The target is the HmuY protein from Bacteroidota: MKRISRDIILLFVLSVGFASCTKDQESPQLEDGKSTIVKDLPGDLGASMADGVDGKVKRPFEDFYFRLSDKAQIKDTVTYAKTLSWDLAFTGIYNSMIKVNSGADPLSPGYGGEGKGLIVAIEKPYQEVTMAPTLAEMQRDNLSFVGWDKYPQPYYKGWYFYDLRTHISVPVKGRTFVFLTAAGKFAKLEVLNIYKGNPATVTDLHWPAPYFTFRYYVQEDGSRDLNTH

The starting design is an 88-residue minibinder: MSNLEKMLALVDKNFGQDSDLELEMGAEVARRLVKVKRTKNVLTEESLKKLDRLVKKVKKSKDKEKVFDEIFDFLDELDEKAERKRRQ

Predicted complex (target, then binder):
Amino acid sequence: MKRISRDIILLFVLSVGFASCTKDQESPQLEDGKSTIVKDLPGDLGASMADGVDGKVKRPFEDFYFRLSDKAQIKDTVTYAKTLSWDLAFTGIYNSMIKVNSGADPLSPGYGGEGKGLIVAIEKPYQEVTMAPTLAEMQRDNLSFVGWDKYPQPYYKGWYFYDLRTHISVPVKGRTFVFLTAAGKFAKLEVLNIYKGNPATVTDLHWPAPYFTFRYYVQEDGSRDLNTH
Amino acid sequence: MSNLEKMLALVDKNFGQDSDLELEMGAEVARRLVKVKRTKNVLTEESLKKLDRLVKKVKKSKDKEKVFDEIFDFLDELDEKAERKRRQ
Repeated sequence: MKRISRDIILLFVLSVGFASCTKDQESPQLEDGKSTIVKDLPGDLGASMADGVDGKVKRPFEDFYFRLSDKAQIKDTVTYAKTLSWDLAFTGIYNSMIKVNSGADPLSPGYGGEGKGLIVAIEKPYQEVTMAPTLAEMQRDNLSFVGWDKYPQPYYKGWYFYDLRTHISVPVKGRTFVFLTAAGKFAKLEVLNIYKGNPATVTDLHWPAPYFTFRYYVQEDGSRDLNTH
Repeated sequence: MSNLEKMLALVDKNFGQDSDLELEMGAEVARRLVKVKRTKNVLTEESLKKLDRLVKKVKKSKDKEKVFDEIFDFLDELDEKAERKRRQ
């Protein structure tokens, strides 16, 4: 081990102190006067991949739906699956696989209904996404769902990276999802965190999850204009 | 049941019960199958049999990621077949 490591550790401790003081000032400004911000939306807090973790039980995670217009969380997924009453489904492990309401998509809970959902990834920060792709481009590039981004696979376009050793999820930066609501309106979405409080850094497997923080904007006039400046 | 529906059922039945990796990679396989289905006559009985063999190989493998790479190579072959048929 390098002797300099002790001196570097002392300097890093002082630097960490400054970084702690400056951490929040580097957070992106979320409020823009047009977007809806959802903070700490709880998912299935009782399920886990392993028994006995923080009082949780190993069982499948129960899905829920979300309606953008009034921020309603719908847990009665059986009754509402084929209806137009929801726009996003939070499914799978820790509810992290986000799906759209698509009657045409066999991977959607809305399959067989009349939902018009499509979802694509745009490799730009949220505020830089000012125009949706055309409907034809949305149909061509439709992802069906967004969840884990497993590097280095070239075809994955998820919203989070996941480290199999630490079991910590980290949101992908510089990526925005453009989607259609159940009614076929263009919208954009950025998922900022799955951890309670939207912390800048998580180093502890026991940090409370899933608690979703995300923002979205729906263009209600039917155009592809997604400018939120 | 269509070949797509049989393939999706195969993935759902065999992946995601015991492993984060299997659940997430299985979802990606399902996404790819739906995309290939947009071109008729690519998801054949032969394709289903090959997927079935590869799924069983994942379940028995000590290196599941390598076998998933084989599945994605197979799906790439189907994508190429679909593209050639669309150009006809």

The binder meets the site mainly through helix 2. This helix lies across the target's nonpolar Ile93 and Met97, its aromatic Phe145, Trp148, Tyr156 and Tyr162, and its positively charged Lys150. Binder Leu8, in helix 1, rests against the target's Pro106 and Leu107. All structures and outcomes here come from computed predictions, not measurements.

Trial 1 makes the A27E change in helix 2, which is predicted to hurt binding. Binder Ala27 sits against target Met97 and Phe145. Glutamate keeps these contacts and adds a salt bridge to target Lys99, but placing a charge against nonpolar neighbours probably costs more than the bridge returns.

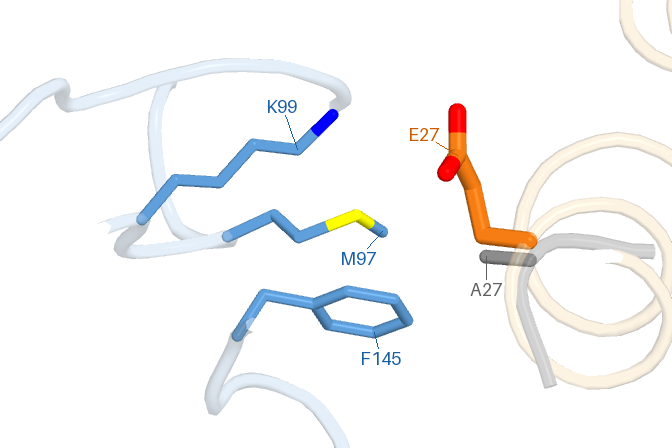
A27E beside target Met97, Lys99 and Phe145, with the old side chain gray, the new one orange and target residues blue. These views use one predicted model apiece and draw its polar contacts as dashes; the text goes by what most predictions agree on, which may be fewer bonds.

Trial 2 sets R31Y, in helix 2, against the running best, still the starting design: the variant is predicted to bind far more weakly. Binder Arg31 lies against target Leu143 and Phe145 and hydrogen-bonds to their backbone. The tyrosine variant cannot be placed reliably, so blaming the loss of those bonds is an inference.

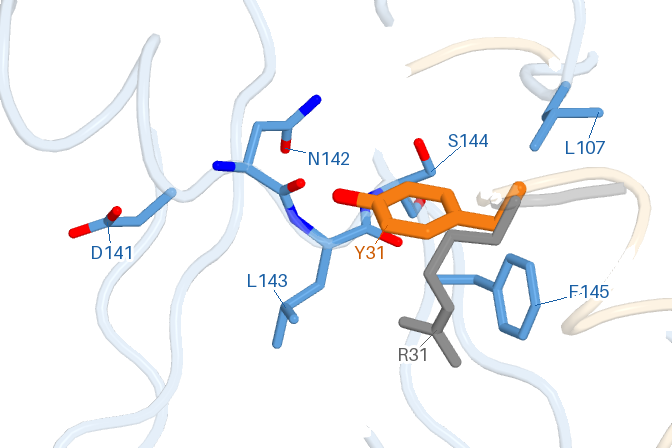
R31Y laid onto the earlier design's pose, near target Leu143 and Phe145.

Trial 3 is E24L, in helix 2: predicted binding improves greatly, and the variant becomes the running best. Binder Glu24 touches only target Trp148, whereas leucine also reaches Ile93 and Tyr162. A nonpolar side chain probably suits this hydrophobic patch better than a carboxylate, which prefers water. Nearby, binder Asp20 gains a hydrogen bond to target His167.

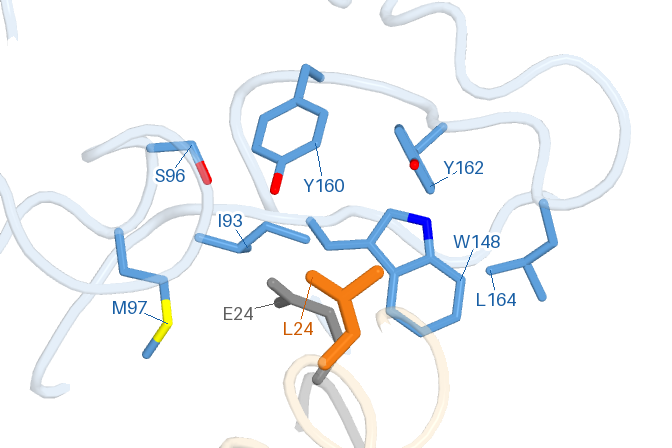
E24L among target Ile93, Trp148 and Tyr162.

When R31Y is modelled on this new background in trial 4, the complex is strongly destabilized. This time the tyrosine has a definite position, against target Leu143, Ser144, Phe145 and Tyr156, but arginine's backbone hydrogen bonds are gone. Broader packing apparently cannot replace them.

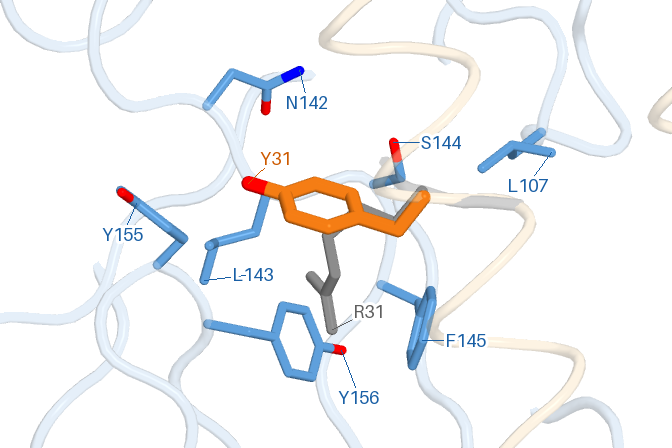
R31Y beside target Leu143, Ser144, Phe145 and Tyr156.

Applied together in trial 5, the helix 2 changes L24D and M25R are predicted to be very detrimental. Binder Asp24 keeps target Trp148 but loses Ile93 and Tyr162. Binder Arg25 gives up methionine's contact with Trp148 and puts a positive charge beside target Lys150. Lost packing and repulsion may both contribute, but the trial cannot separate them.

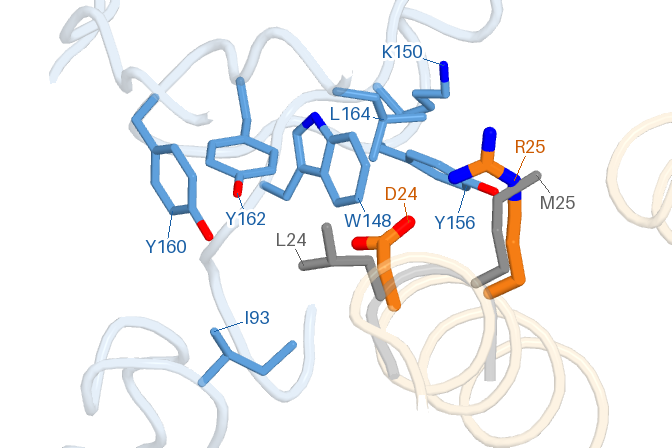
L24D and M25R near target Ile93, Trp148, Lys150 and Tyr162.

In trial 6, A30W and R31V within helix 2 strongly disfavor predicted binding. Binder Ala30 only grazes target Leu107, and tryptophan might be too bulky there, while valine's side chain cannot donate the hydrogen bonds that binder Arg31 does. The variant's placement is uncertain, so these explanations remain tentative.

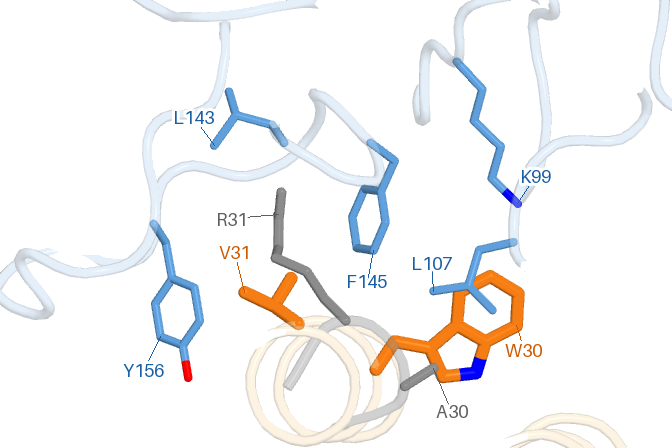
A30W and R31V near target Leu107, Leu143 and Phe145.

Trial 7 pairs D18N, in a binder loop, with E28K, in helix 2, and the changes hurt predicted binding. Binder residue 18 hardly meets the target in either form. Binder Lys28 trades glutamate's contact with target Tyr156 for hydrogen bonds to the backbone of Trp148 and Lys150. Lying against another lysine may offset that gain, though neither change is isolated.

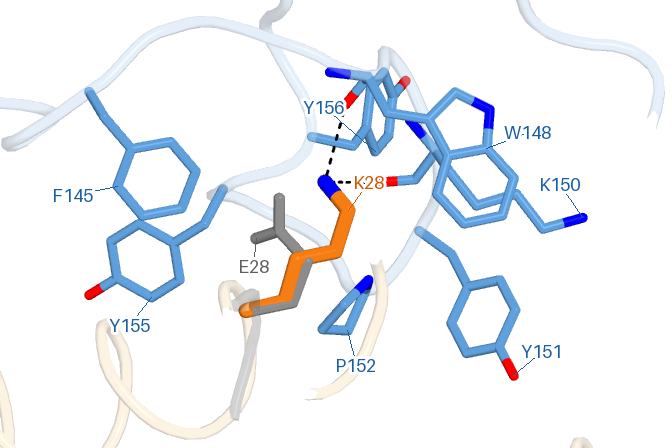
E28K near target Trp148, Lys150 and Tyr156.

Trial 8 compares F72Y, in helix 4, with the running best: they are predicted to bind about equally. Binder Phe72 just brushes target Tyr156, while tyrosine rests against it and adds a hydrogen bond. That bond may merely replace one to water. The change is not carried forward.

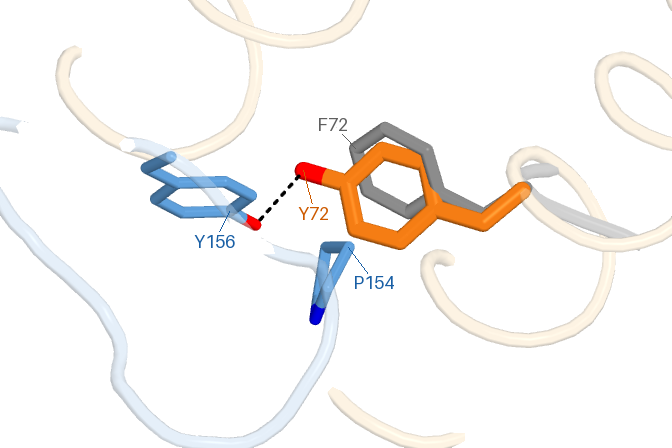
F72Y beside target Pro154 and Tyr156.

Trial 9 is D20E, in helix 2: predicted binding holds roughly steady. The longer acid adds contact with target Met49 and Ile93 and preserves the hydrogen bonds to Tyr162 and His167. Either carboxylate seems able to do this job, and the running best keeps Asp20.

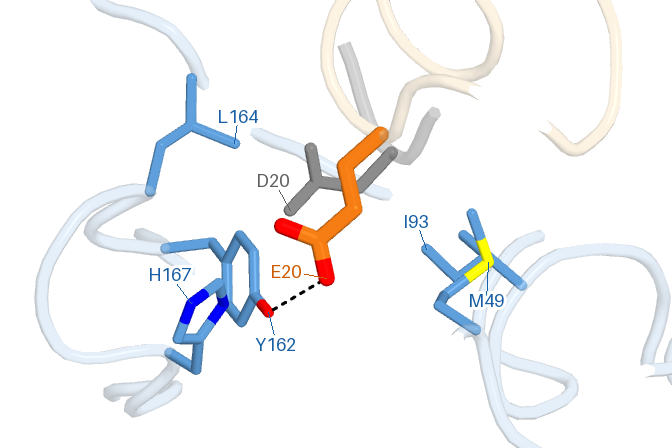
D20E among target Met49, Ile93, Tyr162 and His167.

When E28I is modelled in trial 10, the complex is stabilized, and the change joins E24L in the running best. Binder Glu28 touches target Tyr156, and isoleucine reaches Phe145 as well. Its branched hydrocarbon plausibly fits these rings better than a charge does. Binder Arg31 also gains a hydrogen bond to the backbone of target Tyr156.

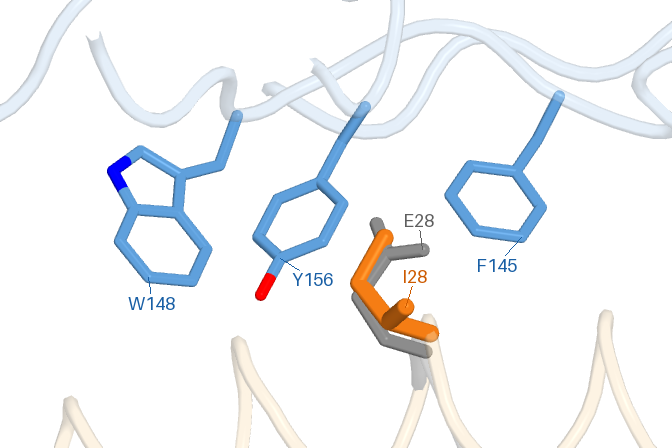
E28I beside target Phe145, Trp148 and Tyr156.

Applied to this binder in trial 11, D20R is predicted to be detrimental. Arginine keeps the hydrogen bond to target Tyr162 and spreads over Ile93, Tyr94 and Trp148, but loses the bond to His167. Binder Leu21, Leu23 and Leu24 all lose some packing, suggesting that the long side chain disturbs its neighbours.

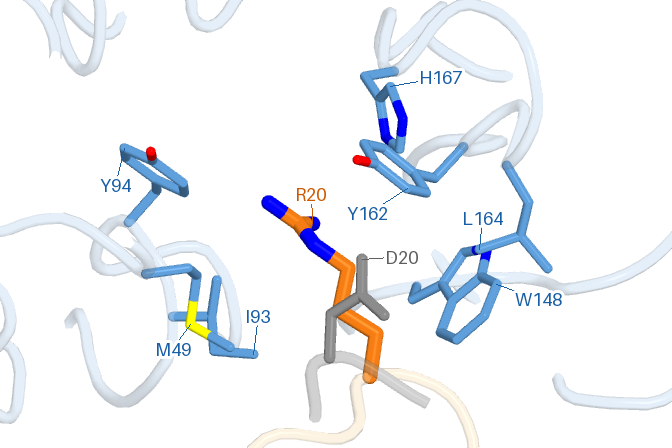
D20R among target Ile93, Tyr94, Trp148, Tyr162 and His167.

In trial 12, Q17E in the loop and I28L in helix 2 disfavor predicted binding. Binder Gln17 lies against target Arg59 and Pro60 and hydrogen-bonds to the Arg59 backbone, all of which glutamate gives up. Binder Leu28 keeps target Tyr156 but exchanges Phe145 for Trp148. Either change could be responsible.

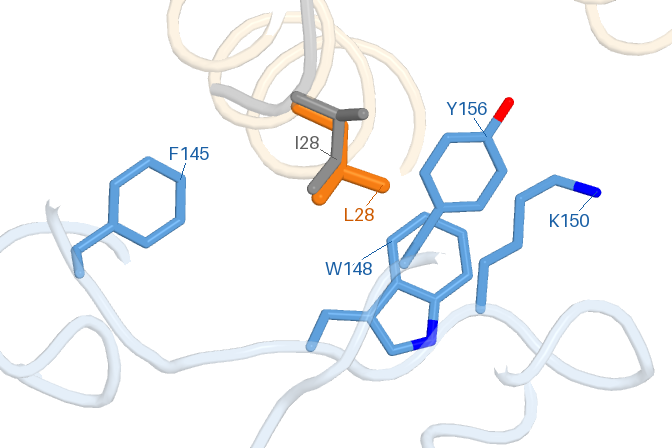
I28L beside target Phe145, Trp148 and Tyr156.

In trial 13, the R31V change badly hurts predicted binding. Valine touches target Leu107 and Phe145 but cannot reproduce arginine's hydrogen bonds to the backbone of Leu143, Phe145 and Tyr156. A large loss therefore occurs even without the A30W of trial 6.

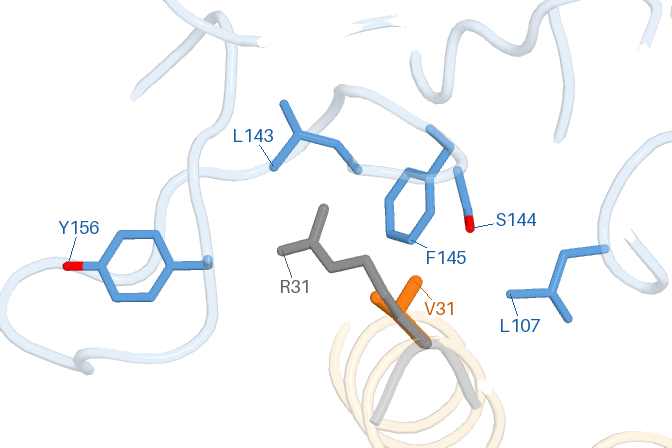
R31V near target Leu107, Leu143, Phe145 and Tyr156.

Trial 14 sets Q17E plus A27I against the running best: the variant is predicted to bind far more weakly. The binder's loop again loses its hold on target Arg59 and Pro60. Binder Ile27 meets the same target residues as alanine, Met97 and Phe145, so its bulk may simply crowd them. Its share of the loss is unknown.

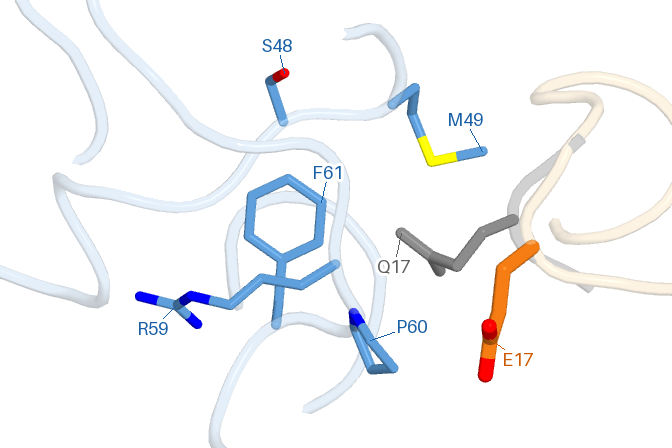
Q17E near target Met49, Arg59 and Pro60.

Trial 15 is D69P, in helix 4: predicted binding deteriorates sharply. Neither residue makes lasting contact with the target, so direct contacts do not explain this. Proline lacks the backbone hydrogen that a helix needs and may distort the binder's fold. Binder Arg31 also loses its hydrogen bond to target Leu143.

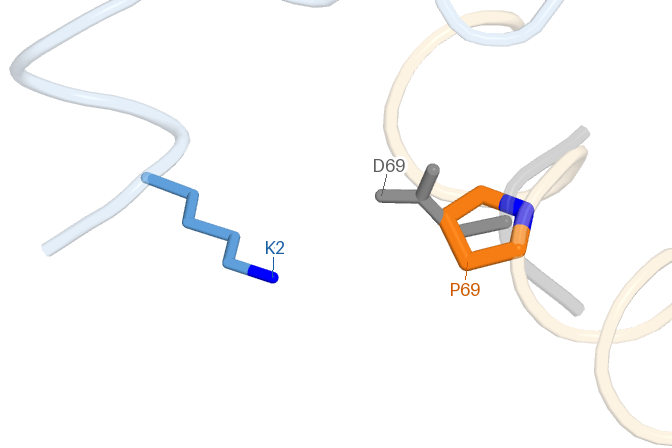
D69P shown with target Lys2.

When E65K, also in helix 4, is modelled in trial 16, the complex is destabilized. Both side chains only skim target Leu164, leaving the result unexplained by contacts. Binder Glu65 pairs with target Lys150 in some other variants, so the charge reversal may matter.

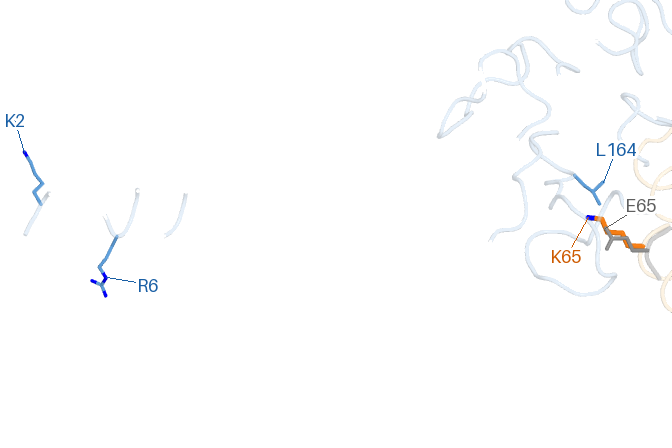
E65K shown with target Lys2, Arg6 and Leu164.

Applied together in trial 17, L23Q and M25E in helix 2 are predicted to be beneficial, and both enter the running best. Binder Gln23 loosens leucine's contact with target Met49. Binder Glu25 keeps methionine's contact with target Trp148, adds packing and a hydrogen bond with Tyr156, and forms a salt bridge with Lys150. Charge pairing is a plausible reason, consistent with trial 5, but neither change is tested alone.

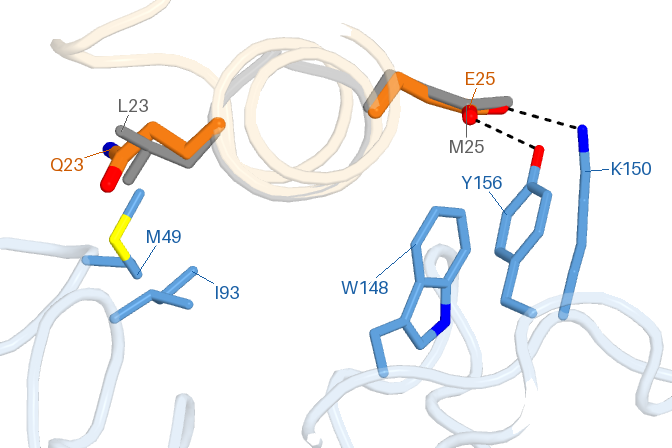
L23Q and M25E near target Met49, Trp148, Lys150 and Tyr156.

In trial 18, R31L within the binding helix strongly disfavors predicted binding. Leucine retains only the contact with target Phe145, and the backbone hydrogen bonds disappear. The binder also shifts, with its Glu25 losing the hydrogen bond to target Tyr156 and its Ile28 leaving Phe145. Arginine appears to help hold the helix in place.

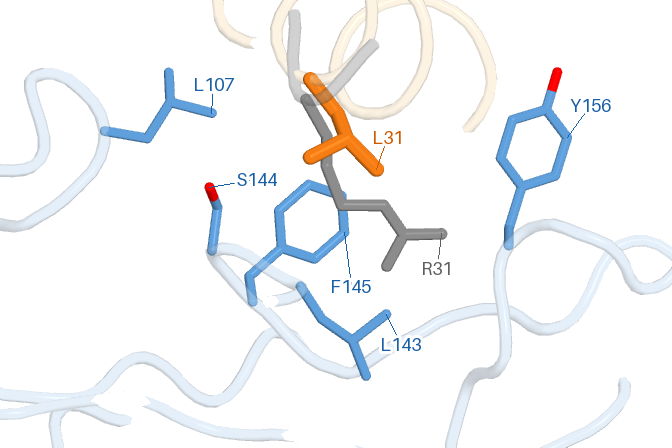
R31L near target Leu143, Phe145 and Tyr156.

The best design overall comes from trial 17 and carries L23Q, E24L, M25E and E28I. Its interface is modelled with confidence, and it is predicted to bind far better than the start: MSNLEKMLALVDKNFGQDSDLEQLEGAIVARRLVKVKRTKNVLTEESLKKLDRLVKKVKKSKDKEKVFDEIFDFLDELDEKAERKRRQ

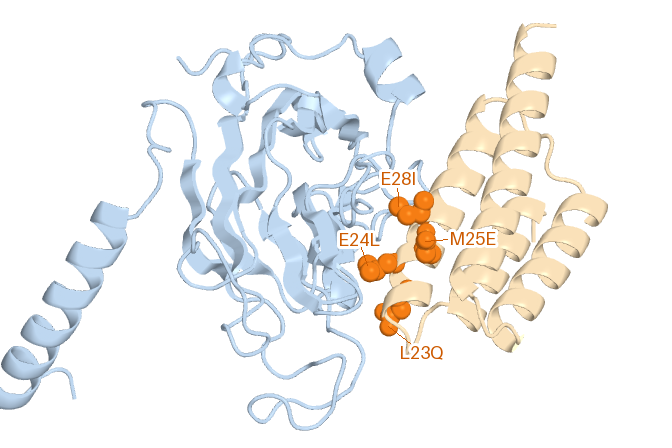
The whole final complex, with the target pale blue, the binder pale orange and side chains that differ from the start as orange spheres.

Against this target, the predictions favor a helix with nonpolar side chains facing the aromatic patch and polar ones around them. Binder position 24 does best with leucine, against target Ile93, Trp148 and Tyr162, and position 28 with isoleucine, against Phe145 and Tyr156. Binder position 31 calls for arginine to hydrogen-bond to the target's backbone, and position 20 for either acid, facing target Tyr162 and His167. With less certainty, because the evidence comes from paired changes, the predictions favor keeping binder Gln17 and placing Glu25 beside target Lys150, with glutamine at binder position 23.

They disfavor tyrosine, valine or leucine at binder position 31, acids at 24, and glutamate or perhaps any added bulk in place of Ala27. They also argue against proline at 69 in helix 4, and against positive charge at 20 and 65, and possibly at 25 and 28.